# Substitutions in an antibody Fv directed at [ribosomal protein bS18]-alanine N-acetyltransferase

Target, the [ribosomal protein bS18]-alanine N-acetyltransferase from Clostridia: MMIRPMQESDLSTILEIEHACFPAPWAPQSFVSELRDNEYARYFCLEHEGNIIGYMGLWFILEEGHITNVAIAPGYQGMGGGEFLMRSVIDLMVKEGMERMTLEVRASNVSAQRLYERLGFATAGVRKGYYSDNREDALIMWLDIGKE

Starting Fv, numbered sequentially along each chain: VH: EVQLQQSGPELVQPGASVKISCKTSGYTLDFYTMHWVKQSHGKSLEWIGGIKQHNGETSYKQSFKDKATLTVDKSSSTAYMELNSLTSEDSAVYYCATLEYKYWGQGTLVTVSA VL: DILLTQSPAILSVSPGERVSFSCRASQSIEISLHWFQQRINGSPRLLIEYADISISGIPSRFSGSGSGTDFTLTINSVESEDIADYYCQQLYSTPTTFGSGTKLEIK

The two are predicted to dock like this:
């Protein structure tokens, strides 16, 4: 497995992952806008045997990384790809000066929460009714780099 | 290289059914949607429906819901479309396409003899 | 369903000329428009995805532009191998739909 920056030429494969993972996939225009117009955006592909099997995006603002999305293709979930992807991105962003990283995760998504905890994230708050589809609460999780 | 290989041409009588195959090679992943597209002679392309390879979930154009049935065999990386109750209006070339229509099969000619 | 109107139905040009194909959507489809080439007896071949993103292996003389409702495919110097039908496709809403096509001919 390896990671690399996402490029516009990856869009068709990324959208196949979106359609496979989410009932309300992100629109093509949203990805293109992030890649072309958002100077804070950092998007990465996870590759396995030369094929894209996942992606991750964040906004890097000052010393903070704000995760926008993490997706792993359904047939590759549970292979450690999510951990590899996030660990690799964290390591790259630390080299660029990142000191903290944050994300929102559904309160019901226990497997993602366990992954984030293994990576060193801790719950710092709850946003009640955050998700518009079912009014589910979001856990706000933070990772602090170089704490001490 | 990703390749889609379709089954060969079909000559069938009105009222019969036909089952067209589309085998994917050169791509080991299964999280794509296989789409099926009709092209009548000298005319534009018409989407029939799609099937997600990894879980068999289907969607159909309303006009094809009672005409076409999409299935997959994950173990052979093959998608199928069955067309039932054939009429002369079903005579066309049928394509499979995937990865957001980046890759297309060679087409399968179906001729419904009168 | 979203209607795609392609114009003109036939383009006749000489080799080396610049040509443009028009596709108009009945409502905004943002950037969700693909362009295809189909040679006689051939399968559709994706040229441009999402309005203006080039496909690997497609000659650089092909380019796309537009957003919303008005889209253009351009060949900056037509070659004889470009004789084909050209189609647009919207992927904005289900069902995905195709234009009626533009035939490119050489004078």
């Amino acid at each position: 497995m390896m990671i690399r920056p996402m490029q516009e030429s990856d869009l068709s494969t990324i959208l196949e992952i979106e359609h496979a993972c989410f009932p309300a996939p992100w629109a093509p225009q949203s990805f293109v806008s992030e890649l072309r117009d958002n100077e804070y955006a950092r998007y990465f592909c996870l590759e396995h045997e030369g094929n894209i099997i996942g992606y991750m995006g964040l906004w890097f603002i000052l010393e903070e990384g704000h995760i926008t999305n993490v997706a792993i293709a359904p047939g590759y979930q549970g292979m450690g790809g999510g951990e590899f992807l996030m660990r690799s991105v964290i390591d790259l962003m630390v080299k660029e000066g990142m000191e903290r990283m944050t994300l929102e995760v559904r309160a019901s998504n226990v497997s993602a929460q366990r992954l984030y905890e293994r990576l060193g994230f801790a719950t710092a708050g709850v946003r009640k009714g955050y998700y518009s589809d079912n009014r589910e609460d979001a856990l706000i999780m933070w990772l602090d780099i170089g704490k001490e | 290289e990703v390749q889609l290989q379709q089954s060969g041409p079909e000559l069938v009588q009105p009222g019969a059914s036909v089952k067209i195959s589309c085998k994917t090679s050169g791509y080991t992943l299964d999280f794509y949607t296989m789409h099926w597209v009709k092209q009548s002679h000298g005319k534009s392309l018409e989407w029939i429906g799609g099937i997600k390879q990894h879980n068999g979930e289907t969607s159909y154009k309303q006009s094809f819901k009672d005409k076409a049935t999409l299935t997959v065999d994950k173990s052979s990386s093959t998608a199928y479309m069955e067309l039932n109750s054939l009429t002369s209006e079903d005579s066309a070339v049928y394509y499979c396409a995937t990865l957001e229509y980046k890759y297309w099969g060679q087409g399968t000619l179906v001729t419904v003899s009168a | 369903d979203i209607l795609l109107t392609q114009s003109p139905a036939i383009l006749s040009v000489s080799p080396g000329e610049r040509v443009s194909f028009s596709c108009r959507a009945s409502q905004s489809i943002e950037i969700s428009l693909h362009w295809f080439q189909q040679r006689i007896n051939g399968s559709p071949r994706l040229l441009i995805e999402y309005a203006d993103i080039s496909i690997s292996g497609i000659p650089s003389r092909f380019s796309g532009s537009g957003s919303g409702t008005d889209f253009t495919l351009t060949i900056n110097s037509v070659e004889s191998e470009d004789i084909a039908d050209y189609y647009c496709q919207q992927l904005y809403s289900t069902p995905t739909t195709f234009g009626s096509g533009t035939k490119l001919e050489i004078k």

All structures and binding effects described here are computed predictions, not measurements.

## Round 1: T to Y at VH position 33, E to S at VL position 30

VH T33 forms a backbone hydrogen bond with target E16, and VL E30 rests against target Q29. The pair is strongly disfavored by the calculation, and the starting sequence remains the working design. The variant cannot be placed reliably on the target. Tyrosine may crowd the approach to E16, but the two effects cannot be separated.

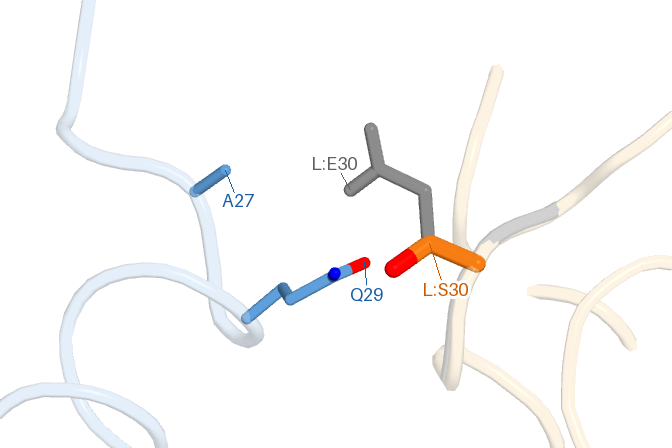
E to S at VL position 30, overlaid on the earlier pose near target A27 and Q29, with the old side chain gray, the new orange and target residues blue. Only one of the repeated predictions is pictured each time, with dashes for its possible hydrogen bonds; a bond that most other predictions lack is treated as absent in the text.

## Round 2: T to L at VH position 33, L to F at VH position 99

VH T33 and L99 both make backbone hydrogen bonds with target E16, and L99 also lies against it. The calculation disfavors the pair, which is dropped. Both new residues only graze the target. VH Y32 and VL E49 gain contacts, but VH K52, E100 and K102 lose theirs with target H19, L15 and S12, respectively. Larger side chains may push the loops away from the E16 helix.

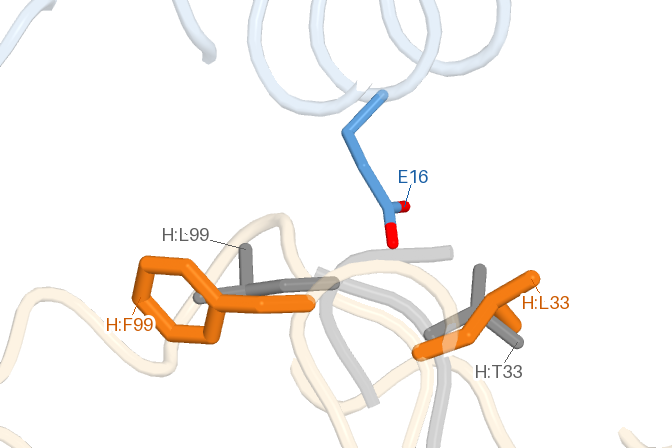
T to L at VH position 33 and L to F at VH position 99, beside target E16.

## Round 3: Y to A at VH position 32, H to F at VH position 54

VH Y32 only brushes target E16, while VH H54 lies against target A20 and P74. This combination is favored by the calculation and becomes the working design. A32 settles against E16, and F54 against P74. VH L99 reaches target T13 and VL E49 hydrogen-bonds to target S12, although VH L29 loses its contacts. Phenylalanine plausibly suits the nonpolar proline ring, and alanine may allow a closer approach, but neither is tested alone here.

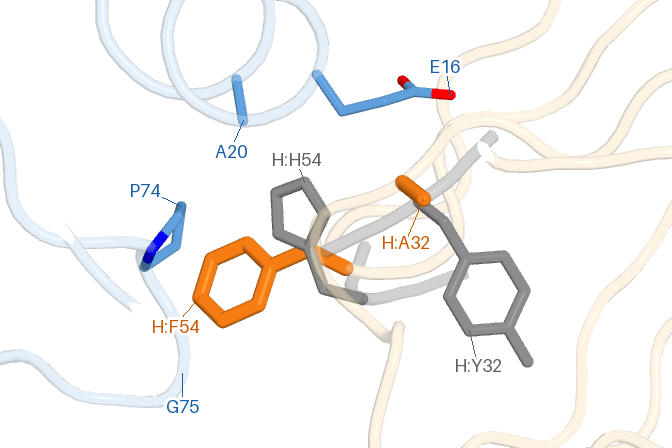
Y to A at VH position 32 and H to F at VH position 54, with target E16, A20, P74 and G75.

## Round 4: E to D at VL position 30

VL E30 sits against target Q29. The calculation is indifferent to the shorter acid, so glutamate stays. D30 makes the same contact, suggesting that the extra reach matters little.

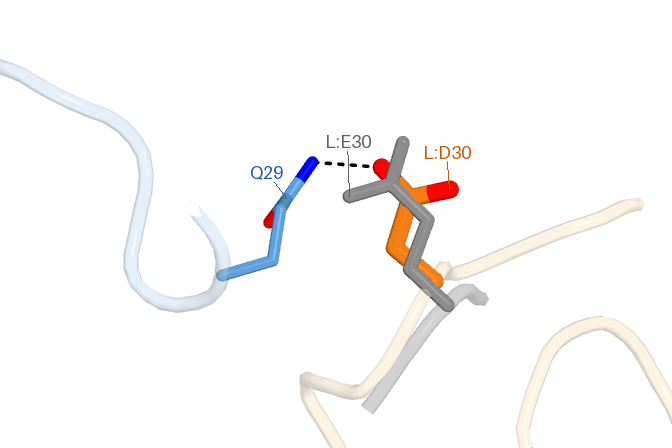
E to D at VL position 30, beside target Q29.

## Round 5: Y to W at VL position 50

VL Y50 covers a nonpolar patch formed by target L11, L15 and P28. The calculation favors tryptophan, and it enters the working design. W50 keeps these contacts and adds a hydrogen bond to target S12. Bonds also appear from VH K52 and E100 to target H19. Indole probably fits because it combines a broad hydrophobic face with a donor for the neighboring serine.

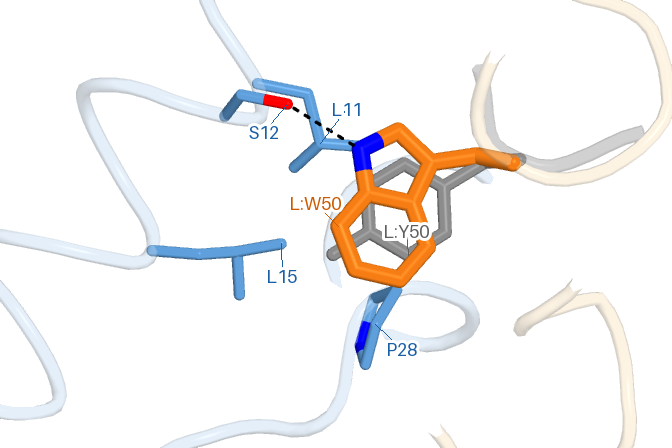
Y to W at VL position 50, with target L11, S12, L15 and P28.

## Round 6: L to W at VH position 99

VH L99 contacts target T13 and makes a backbone hydrogen bond with target E16. Tryptophan is disfavored by the calculation, and leucine is retained. W99 preserves both interactions and adds a hydrogen bond to T13. However, VH Y27 loses target N51, VH F31 loses T13, and VH E100 loses its bond to target H19. The large ring seems to displace its neighbors, costing more than it adds.

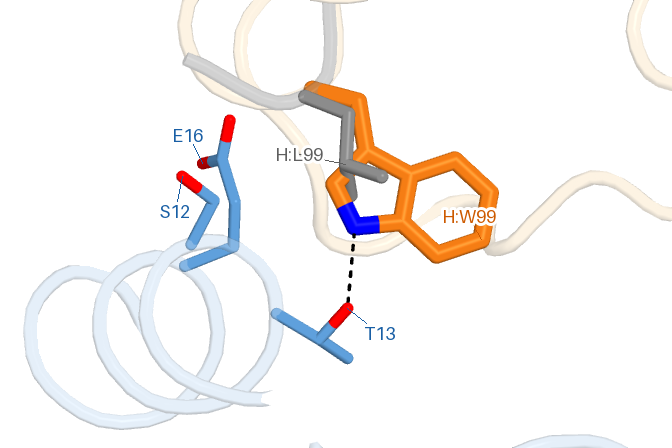
L to W at VH position 99, near target S12, T13 and E16.

## Round 7: E to M at VH position 100

VH E100 touches target S12 and E16, makes a backbone hydrogen bond with E16 and bonds to target H19. Its negative charge lies close to that of E16. Methionine is favored by the calculation and is carried forward. M100 keeps the backbone bond and lies along S12, L15 and E16. The H19 bonds from this position and VH K52 disappear, but relief of repulsion and hydrophobic contact with L15 probably outweigh them.

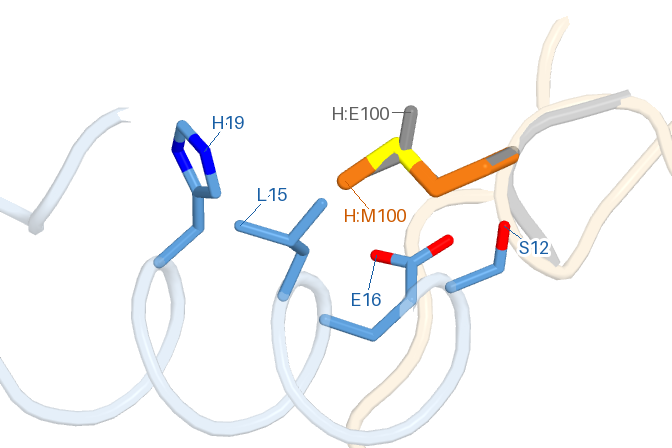
E to M at VH position 100, with target S12, L15, E16 and H19.

## Round 8: A to Y at VH position 32

VH A32 rests against target E16. Restoring tyrosine leaves the prediction essentially unchanged, so alanine stays. Y32 also contacts E16. VH L29 and F31 reach target Y76 and VH K52 regains its H19 bond, while F31 loses target T13. This tolerance suggests that F54 supplied more of the gain in round 3, although the surrounding sequence has since changed.

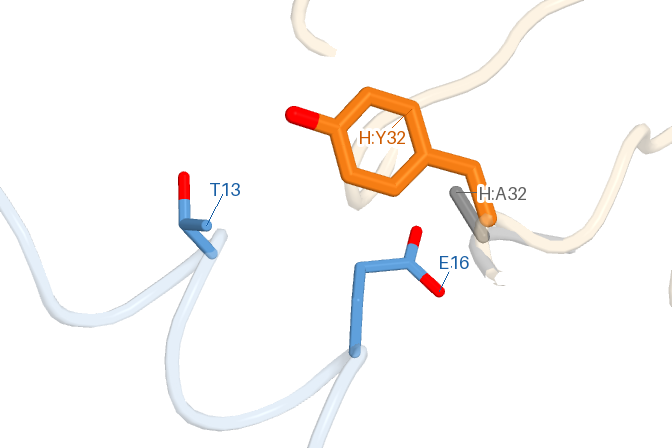
A to Y at VH position 32, near target T13 and E16.

## Round 9: M to R at VH position 100, Y to F at VH position 101

VH M100 lies along target S12, L15 and E16, whereas VH Y101 has no consistent contact. The calculation disfavors the pair, and neither is kept. R100 forms a salt bridge with E16 and reaches target H19, but gives up L15, and VH L99 loses its backbone bond to E16. F101 stays clear of the target. The salt bridge may not repay these losses, though an indirect effect of F101 is possible.

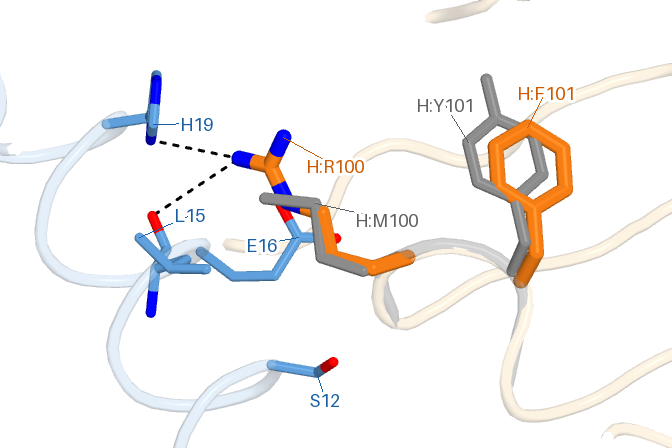
M to R at VH position 100 and Y to F at VH position 101, with target S12, L15, E16 and H19.

## Round 10: I to L at VL position 31

VL I31 nestles against target P28, Q29 and V32. Leucine is neither favored nor disfavored by the calculation, and isoleucine remains. L31 meets the same residues, so hydrophobic size appears to matter more than branching.

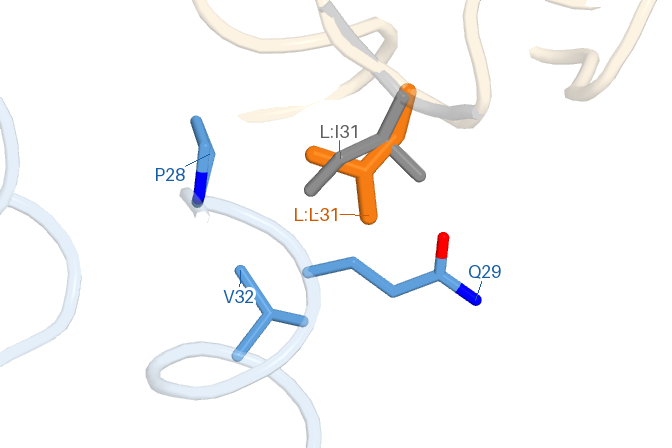
I to L at VL position 31, against target P28, Q29 and V32.

## Round 11: Y to N at VH position 27

VH Y27 leans on target N51. The calculation rates asparagine about equally, leaving the working design unchanged. N27 still touches N51, so a ring seems unnecessary. Added contacts from VH F31 to target Y76, and from VH K52 and M100 to target H19, bring no evident advantage.

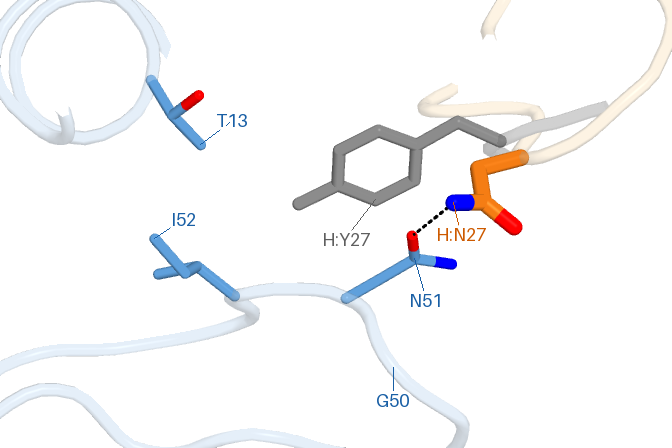
Y to N at VH position 27, near target T13, G50, N51 and I52.

## Round 12: T to S at VH position 28, F to R at VH position 31

VH T28 skims target Y76, while VH F31 sits among target T13, E16, I17 and A73. Together the substitutions are disfavored by the calculation and are discarded. S28 remains marginal. R31 keeps A73 but turns toward target N51 and Y76, hydrogen-bonding to Y76 and the backbone of target I52, and VH Y27 loses N51. Vacating the partly hydrophobic site around I17 is the likelier cost, although it is not isolated.

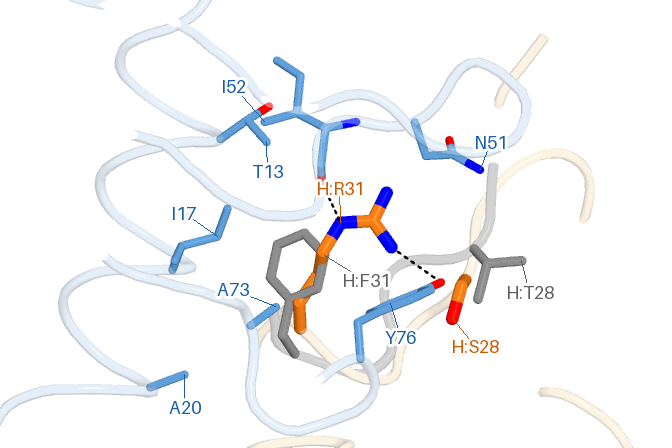
T to S at VH position 28 and F to R at VH position 31, with target T13, I17, A20, N51, I52, A73 and Y76.

## Round 13: Y to S at VH position 27

VH Y27 has target N51 as its partner. Serine makes no appreciable difference to the calculation and is not adopted. S27 hydrogen-bonds to N51, and VH M100 reaches target H19. The new bond may simply offset the lost ring contact.

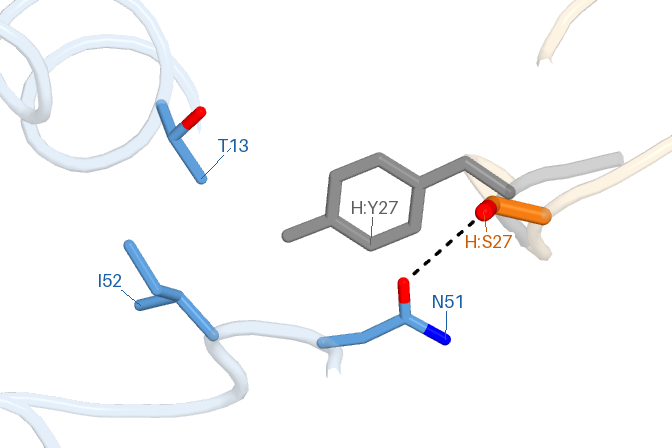
Y to S at VH position 27, near target T13, N51 and I52.

## Round 14: A to M at VH position 32

VH A32 adjoins target E16. With methionine the predicted result is much the same, and alanine is kept. M32 holds the E16 contact, while VH K52 and M100 engage target H19. As with tyrosine, the extra bulk seems to be accommodated without benefit.

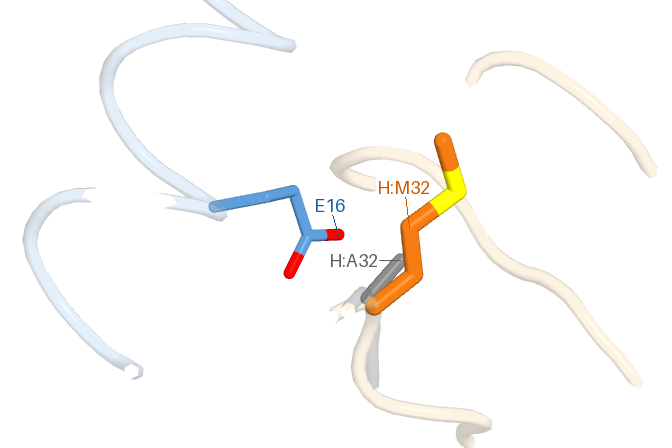
A to M at VH position 32, beside target E16.

## Round 15: T to Y at VH position 28

VH T28 makes only glancing contact with target Y76. The calculation shows no preference for tyrosine, so threonine stays. Y28 finds no lasting partner, consistent with a position outside the main interface.

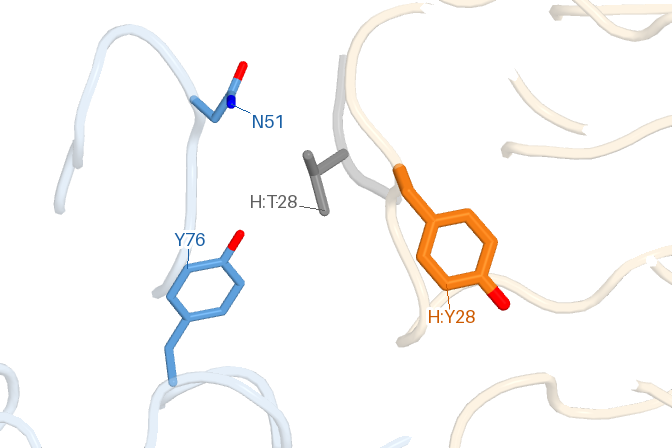
T to Y at VH position 28, with target N51 and Y76.

## Round 16: S to K at VL position 32

VL S32 lies just within reach of target P28. Lysine is strongly disfavored by the calculation and is rejected. K32 presses against P28 and VL E30 gains a hydrogen bond to target Q29, but VL I31 loses target V32. A long, charged side chain may fit poorly beside this nonpolar patch, though the contacts do not explain so large a penalty.

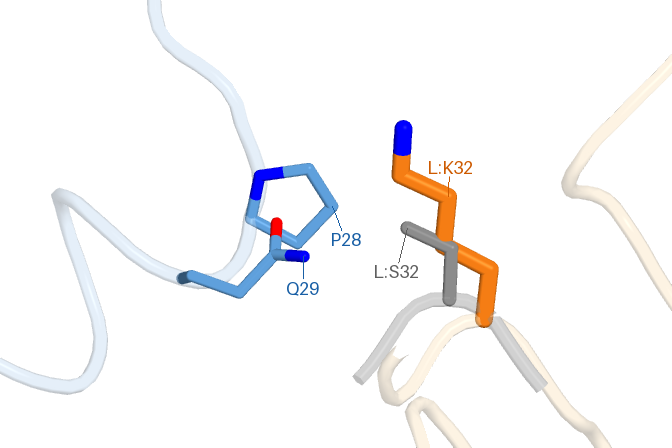
S to K at VL position 32, near target P28 and Q29.

## Round 17: Y to E at VH position 27

VH Y27 rests on target N51. Glutamate is about neutral in the calculation, and tyrosine remains. E27 scarcely reaches N51, which again suggests that this contact contributes little.

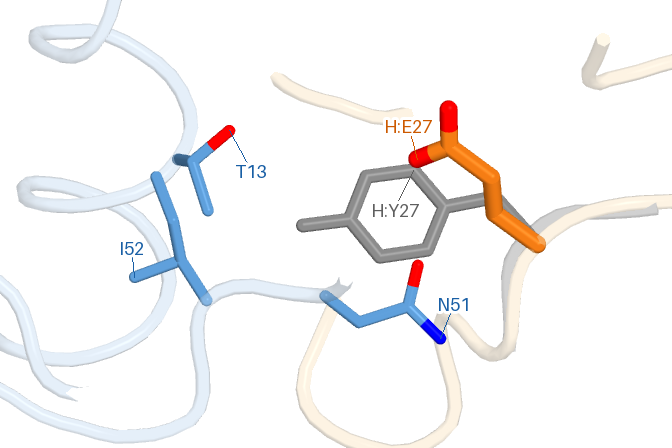
Y to E at VH position 27, near target T13, N51 and I52.

## The final design

The best design is the one reached in round 7. It carries Y to A at position 32, H to F at position 54 and E to M at position 100 in VH, with Y to W at position 50 in VL. The calculation strongly favors it over the start and models its interface with confidence.

Final sequence: VH: EVQLQQSGPELVQPGASVKISCKTSGYTLDFATMHWVKQSHGKSLEWIGGIKQFNGETSYKQSFKDKATLTVDKSSSTAYMELNSLTSEDSAVYYCATLMYKYWGQGTLVTVSA VL: DILLTQSPAILSVSPGERVSFSCRASQSIEISLHWFQQRINGSPRLLIEWADISISGIPSRFSGSGSGTDFTLTINSVESEDIADYYCQQLYSTPTTFGSGTKLEIK

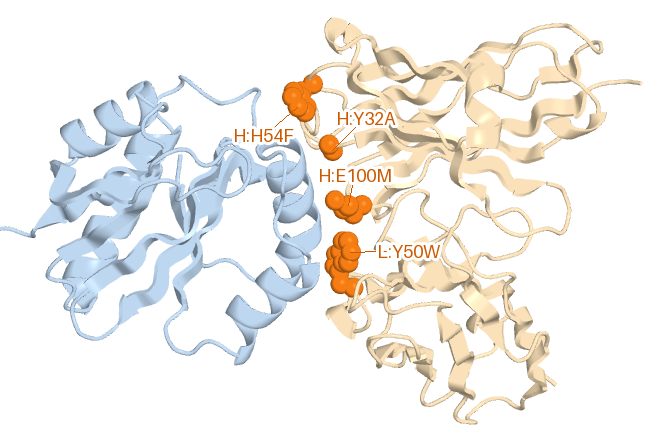
The final complex, with the target pale blue, the binder pale orange and side chains that differ from the start as orange spheres.

## What the predictions favor against this target

The modelled interface centers on the target helix bearing S12, L15 and E16. The predictions favor an uncharged, hydrophobic side chain such as methionine at VH 100, and tryptophan at VL 50 to cover L11, L15 and P28 while bonding to S12. VH T33, L99 and M100 hold E16 through backbone hydrogen bonds, an arrangement that appears worth preserving.

Around this center, the preferred design places VH F31 against target T13, I17 and A73, and VH F54 against target A20 and P74. At VL 31, isoleucine or leucine suits target P28 and V32. The VL D52 salt bridge to target R36 and the VL E49 bond to target S12 are present but untested. VH 27, 28 and 32 each tolerate quite different side chains, and VL 30 accepts either acid.

The predictions argue against an acid at VH 100, tryptophan at VH 99 and lysine at VL 32. Larger residues at VH 33, phenylalanine at VH 99 and arginine at VH 31 or 100 are also suspect, although they appear only in paired substitutions. Throughout, an added hydrogen bond or salt bridge brings no predicted gain when existing hydrophobic contacts are given up for it.